The binder, a 72-residue minibinder, covered a surface of a Thermoprotei N-alpha-acetyltransferase where strands bearing aromatic and charged side chains met tyrosine-rich loops. All structures and binding outcomes described here were predicted by computation, and none was measured in an assay.

Target sequence: MEIAEKTEGKDFVIRNARMDDIDQIIKINRATLPENYPYYFFVEHLKEYGLAFFVAVVENKVVGYIMPRIEWGFSNLKQLPALVRKGHVVSIAVLEEYRRKGIATSLLEHSMRSMKNDYNAEEVYLEVRVSNYAAISLYEKLGFKKVKVLKNYYADGEDAYLMARSL

Starting binder sequence: DDDDEIEELIEKIFEELLELEEKSDEEFLRAFRRIRRTIERALRKGRKFRIQLSVLENLYRARFGPRYPVGA

Modelled complex:
């Protein structure tokens, strides 16, 4: 039996995403983020990286997701150039009415655990709008650090921080 | 021999991948297409260049991610 994780004082569970979650995940993506991906993109990531792909569920409703990728790339953390396996948080979102309940933290923790244990990633990274102070603060509390600025990264011209941590 | 030539190609690709971040968008795309073609030819000959391909695609997504699809 796969038992949904509950944490003290929280009415949500984290579980791996399934194919029948994709429509709800797309609705969350469109409701919460300017960066919208087509159906096939979510399906491909679920098929390829499903062990690290999670949803948050409240009363049978998907209210948040984390979509991962596993990549080879240059280390964001080592001082010399090195090729390492990296986890990439491609997209993470929680419906506005369910924020500030630890859902994003739980999604990140579950996904990072899987990136390390199931996919042998050594590091994890993400991009975040430089104006998204709440998200940056959350990532810093989880051990991410700002590594570099990606100029004009977003479609509206906003810069991103690339943030990374070890796994 | 073939092993020496492959190691030289791996080193050359590694150096080119390191340099991609410093390039203008136009120079990046030219180098990206050239490196991709080189890697794809090597893969068709059974050579193990999948890591280099992954790195190349990752660099493209880091540069152009939300604005452009991969494989432009």

At the outset, F14, L17 and L18 of the binder's first helix and I51 and V55 of its third covered a hydrophobic patch formed by target W72, F74, P81 and L83. The third helix led into a C-terminal loop beside target Y153 and Y154. Each variant was compared with the parent sequence, the best design up to that point.

The first variant swapped L to I at position 18, S to F at position 54 and V to M at position 55. Binder L18 and V55 had rested on the hydrophobic patch, and S54 had hydrogen-bonded to the backbone of target W72. The variant was predicted to bind worse and could not be placed reliably. The reshaped side chains may have crowded the patch.

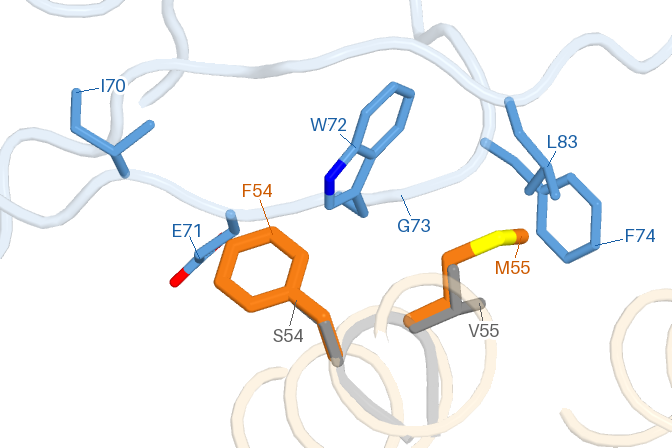
The swaps V to M at position 55 and S to F at position 54 near target W72, F74 and L83, with old side chains gray, new ones orange and target residues blue. Each close-up shows one of several predicted models, with close polar atoms joined by dashes; the discussion ignores those that don't recur across predictions.

The second variant changed R to W at position 61, A to L at position 62 and P to M at position 66. Binder R61 had formed a salt bridge with target E71, A62 had grazed L150 and Y153, and P66 had lain against E35, Y153 and Y154. The predicted effect was negative. No dependable binding mode emerged, perhaps because hydrophobic bulk suited this partly charged surface poorly.

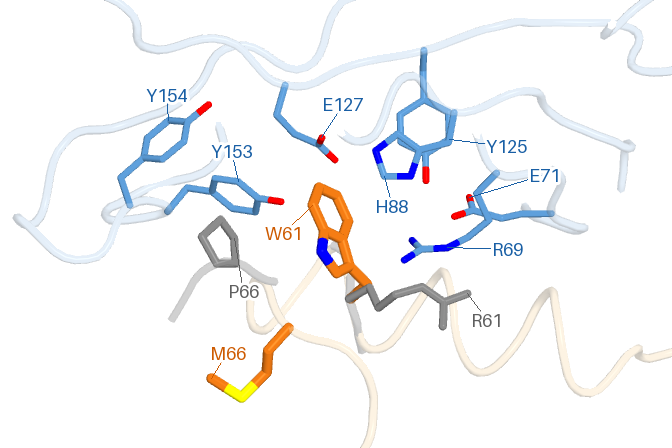
R to W at position 61 and P to M at position 66, with target E71, Y153 and Y154.

Next came F to D at position 14, G to W at position 65 and R to N at position 67. Binder F14 had contacted target F74 and L83, while in the loop G65 had brushed Y153 and R67 had hydrogen-bonded to the N152 backbone. This variant underperformed in silico, and its position was uncertain. A carboxylate facing the hydrophobic patch was one plausible cost.

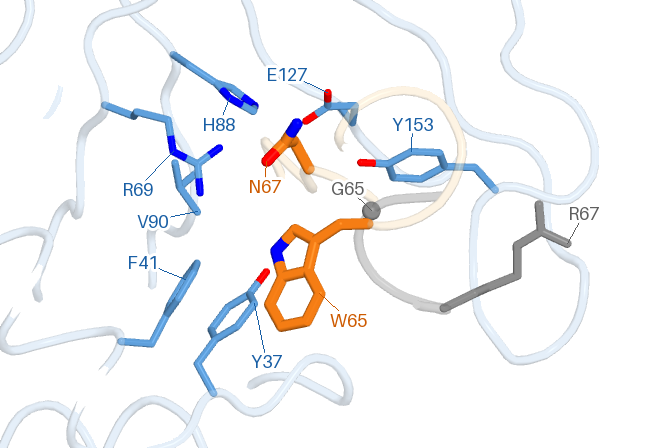
R to N at position 67 and G to W at position 65, near target Y37 and Y153.

Swapping S to A at position 54 and P to V at position 66 altered the serine bonded to target W72 and the proline beside E35, Y153 and Y154. Binding was predicted to be worse. With no reliable complex to inspect, the lost hydroxyl and a looser loop both remained possible causes.

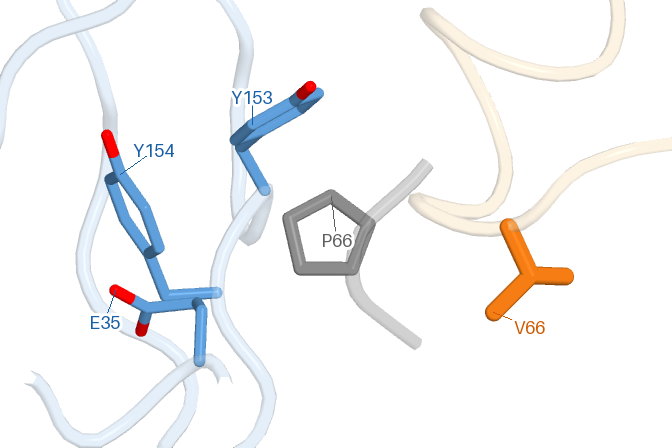
P to V at position 66, with target E35, Y153 and Y154.

The fifth variant paired E to Y at position 21 with V to N at position 55. Binder E21 had made a salt bridge from the first helix to target K148, and V55 had touched W72, F74 and L83. It underperformed in silico and found no well-defined placement. Losing the charge pair or burying a polar amide could have been responsible.

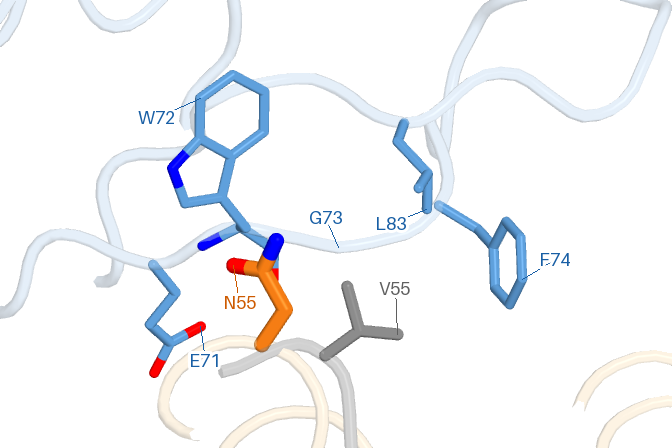
V to N at position 55, with target W72, F74 and L83.

Another variant carried D to S at position 2, G to A at position 46 and P to I at position 66. Only the proline had made steady contact, with target E35, Y153 and Y154. The predicted effect was negative, and the binding mode was unresolved. Every replacement of P66 had accompanied a decline, suggesting that its ring helped shape the loop, although none was made alone.

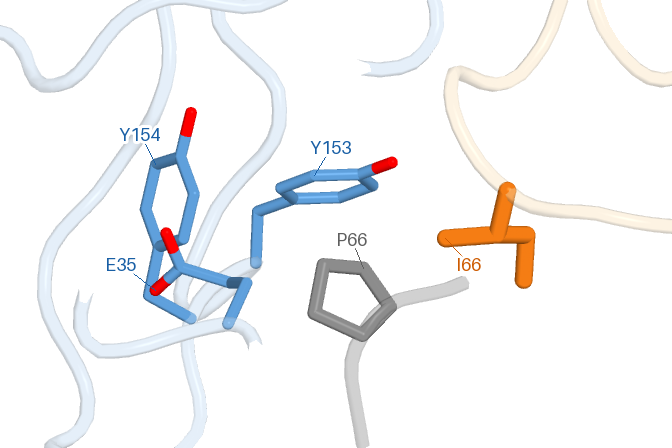
P to I at position 66, beside target E35, Y153 and Y154.

In the third helix, N to Y at position 58 was combined with R to L at position 61. Binder N58 had hydrogen-bonded to target Y125, and R61 had paired with E71 while lying against the like-charged R69. The variant was predicted to bind worse, with no trustworthy placement. Any relief of repulsion apparently failed to offset the loss of polar partners.

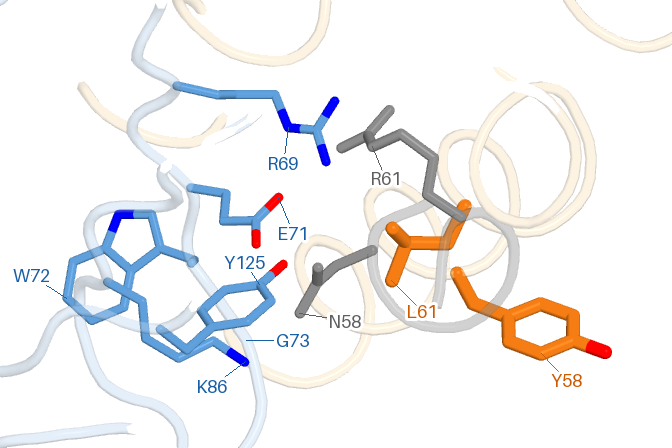
R to L at position 61 and N to Y at position 58, with target R69, E71 and Y125.

The eighth variant introduced A to H at position 62 and P to H at position 69. The helical alanine had only grazed target L150 and Y153, and the loop proline had lacked a steady partner. It outperformed the parent sequence in silico by a large margin, and both swaps were carried forward. The binder shifted, with H62 hydrogen-bonding to target Y125 and H69 settling among target L33, E35, R129 and Y154. Binder N58 left Y125 and replaced S54 in bonding to the target W72 backbone. Histidine offers both a flat packing face and polar nitrogens, which probably suited these mixed surroundings, but the two contributions could not be separated.

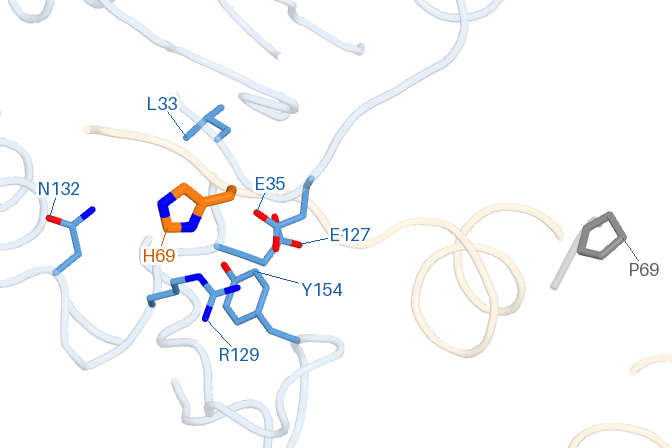
P to H at position 69, among target L33, E35, R129 and Y154.

The new parent sequence then received D to E at position 4, V to A at position 70 and A to Q at position 72. Binder D4 had made no steady contact, V70 had sat among target V89, S91, I92, L126, V128 and Y139, and A72 had brushed R99 and N132. This variant was predicted to bind better and became the parent sequence. Binder A70 still touched target L126 and Y139 and gained a backbone-to-backbone hydrogen bond with E127. Binder Q72 formed a similar bond with target I92 and contacted A104, while E4 remained unengaged. A smaller side chain at position 70 may have eased backbone pairing, though no swap was isolated.

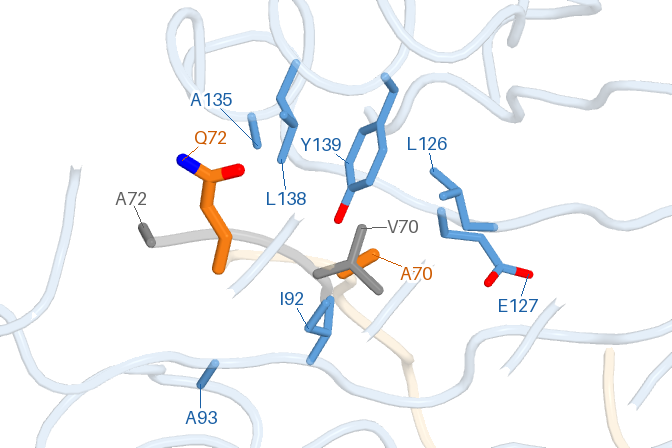
V to A at position 70 and A to Q at position 72, with target I92, L126, E127 and Y139.

The tenth variant swapped E to M at position 21 and H to F at position 69. Binder E21 by then only skimmed target K148, whereas H69 supplemented its packing with hydrogen bonds to E35, N132 and the backbones of V90 and R129. The predicted effect was strongly negative. The binder sat differently, with M21 unengaged and F69 against target Y37, P38 and F41. Phenylalanine lacks the ring nitrogens that probably anchored the histidine.

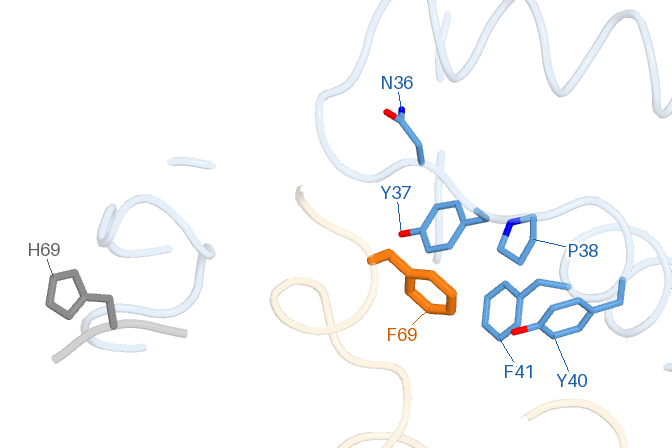
H to F at position 69, with target Y37, P38 and F41.

The swap H to F at position 69 was next paired with N to S at position 58. The histidine had bonded to target E35 and N132, and the asparagine had touched E71 and bonded to the W72 backbone. Predicted binding was far worse. In a shifted complex, binder S58 scarcely reached target E71 and Y125, and F69 lay against target F41 and R69, again suggesting a poor match to the histidine's site.

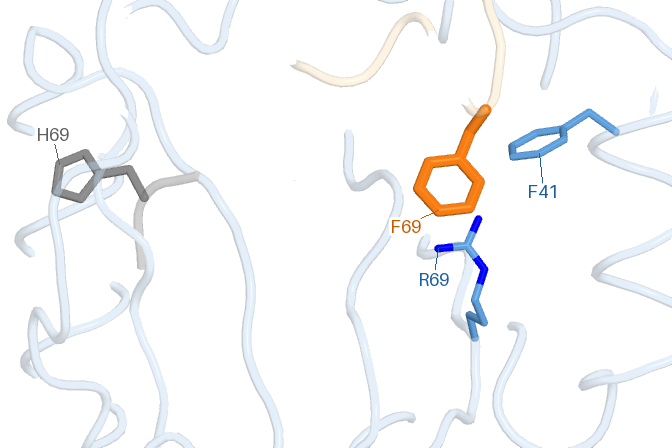
H to F at position 69, beside target F41 and R69.

The twelfth variant combined I to S at position 10, N to S at position 58 and G to Q at position 71. Binder I10 had no steady target partner, N58 had met E71 and W72, and the G71 backbone had hydrogen-bonded to I92 and N132. It underperformed markedly in silico. Binder S58 bonded to target E71, and Q71 kept the I92 bond while touching L33, but binder H69 and Q72 lost bonds to the target backbone. Glutamine may have displaced its neighbours, and serine may have destabilized the first helix.

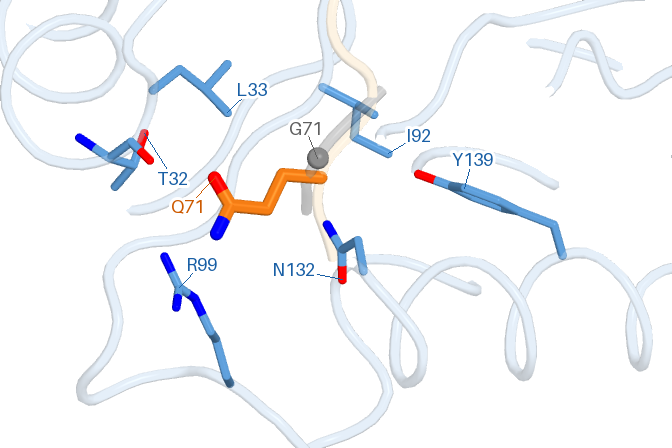
G to Q at position 71, with target L33, I92 and N132.

A further variant joined N to G at position 58, R to F at position 67 and G to Q at position 71. Binder N58 and G71 had bonded to target W72 and I92, respectively, and R67 had lain against Y153 and Y154 with its backbone bonded to Y37. It was predicted to bind far worse. No reliable structure was available to explain this, though glycine in a helix and added bulk in the loop were both plausible liabilities.

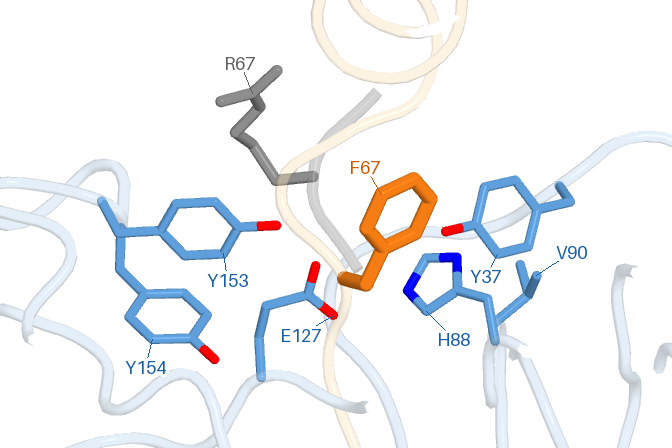
R to F at position 67, near target Y37, Y153 and Y154.

The fourteenth variant changed V to A at position 55 and G to Q at position 71. The valine had contacted target W72, G73 and L83, and the glycine had bonded to I92 and N132. A large negative effect was predicted. Binder A55 hardly reached the patch, Q71 had no steady contact, and H62 lost its bonds to target E71 and Y125. The loop may have needed glycine's small size or backbone freedom.

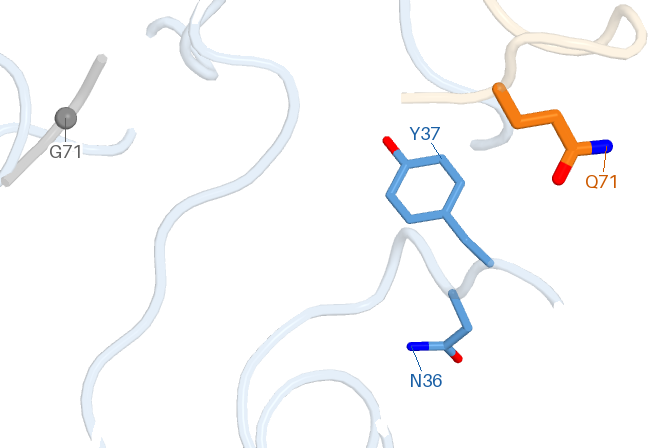
G to Q at position 71, with target N36 and Y37.

Then N to S at position 58, H to F at position 69 and G to Q at position 71 were made together, replacing residues bonded to target W72, E35 and I92, respectively. The variant underperformed heavily in silico. The binder shifted, leaving S58 against target E71, F69 against Y37, P38 and F41, and Q71 without a steady partner. The loop had apparently lost its anchoring.

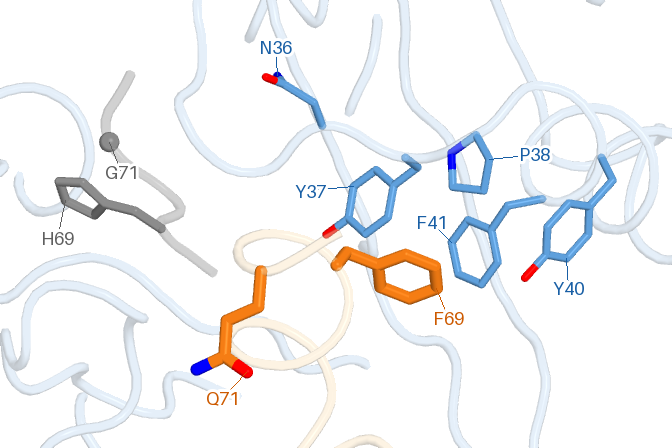
H to F at position 69 and G to Q at position 71, near target Y37, P38 and F41.

The sixteenth variant coupled V to A at position 55, on the hydrophobic patch, with H to F at position 69, where histidine had bonded to target E35 and N132. Binding was predicted to be much worse. Binder A55 only brushed the patch, and F69 moved to target F41 and R69 as the complex shifted, probably for want of the histidine's hydrogen bonds.

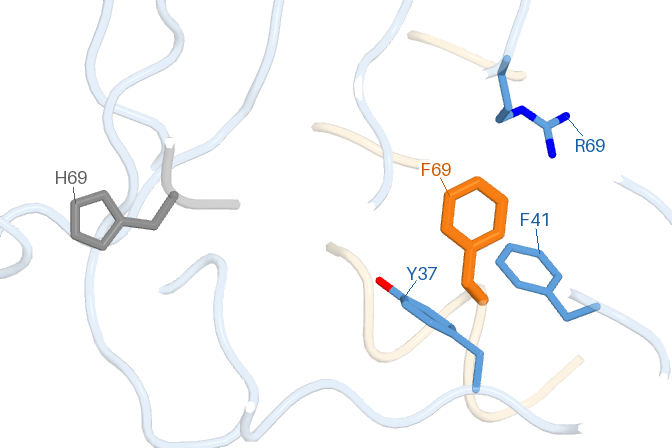
H to F at position 69, with target Y37, F41 and R69.

Another variant altered only the loop, with H to F at position 69 and G to Q at position 71. Both old residues had bonded to target N132, and their backbones had paired with V90 and I92. The predicted effect was sharply negative. Binder F69 met target Y37 and F41, Q71 paired with the N36 backbone, and R67 lost its hold on Y37, Y153 and Y154. The loop swaps thus seemed sufficient to disrupt the interface.

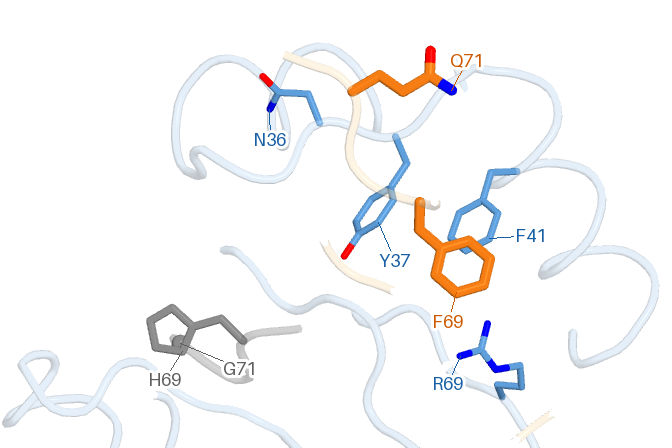
H to F at position 69 and G to Q at position 71, with target N36, Y37 and F41.

The eighteenth variant altered only the third helix, with V to A at position 55 and N to S at position 58. The valine had touched target W72, G73 and L83, and the asparagine E71 and W72. Predicted binding was essentially unchanged, and the parent sequence was retained. Binder A55 still contacted target W72 and L83, and S58 kept the bond to the W72 backbone. This tolerance suggested that the swaps at positions 69 and 71 had driven the losses when paired with these two.

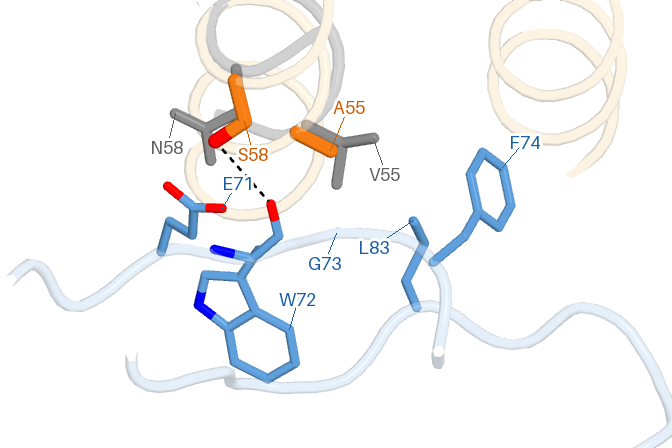
V to A at position 55 and N to S at position 58, with target E71, W72 and L83.

The best design overall was the ninth variant, which carried E4, H62, H69, A70 and Q72 and was predicted to bind far better than the starting design, with a confidently modelled interface.

Final binder sequence: DDDEEIEELIEKIFEELLELEEKSDEEFLRAFRRIRRTIERALRKGRKFRIQLSVLENLYRHRFGPRYHAGQ

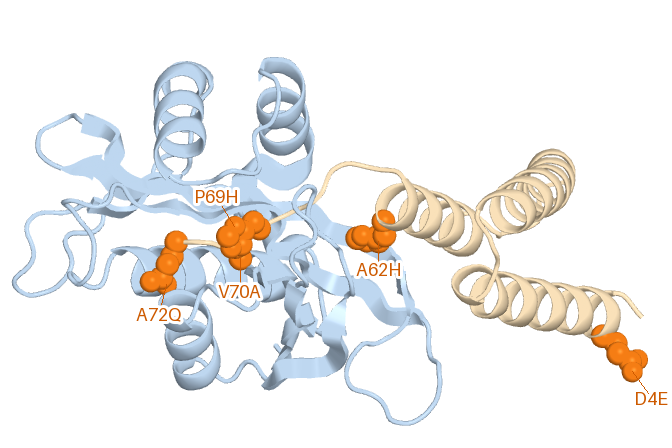
The final complex, with the target pale blue, the binder pale orange and side chains that differ from the start as orange spheres.

The predictions favored a binder that covered the target's hydrophobic patch with nonpolar side chains at positions 14, 17, 18, 51 and 55, and met target E71 and Y125 with polar ones, R61 and H62. Alanine at position 55 and serine at 58 were tolerated together. In the loop, they favored R67 and Y68 against the target's aromatic residues, a hydrogen-bonding histidine at 69, a small residue at 70 and glycine at 71, so that the backbone through Q72 could pair with target V90, I92 and E127. They disfavored phenylalanine at 69 and glutamine at 71 most clearly. Less certainly, they also disfavored charged or polar swaps at 14 and 55, hydrophobic replacements of R61 and loss of the proline at 66.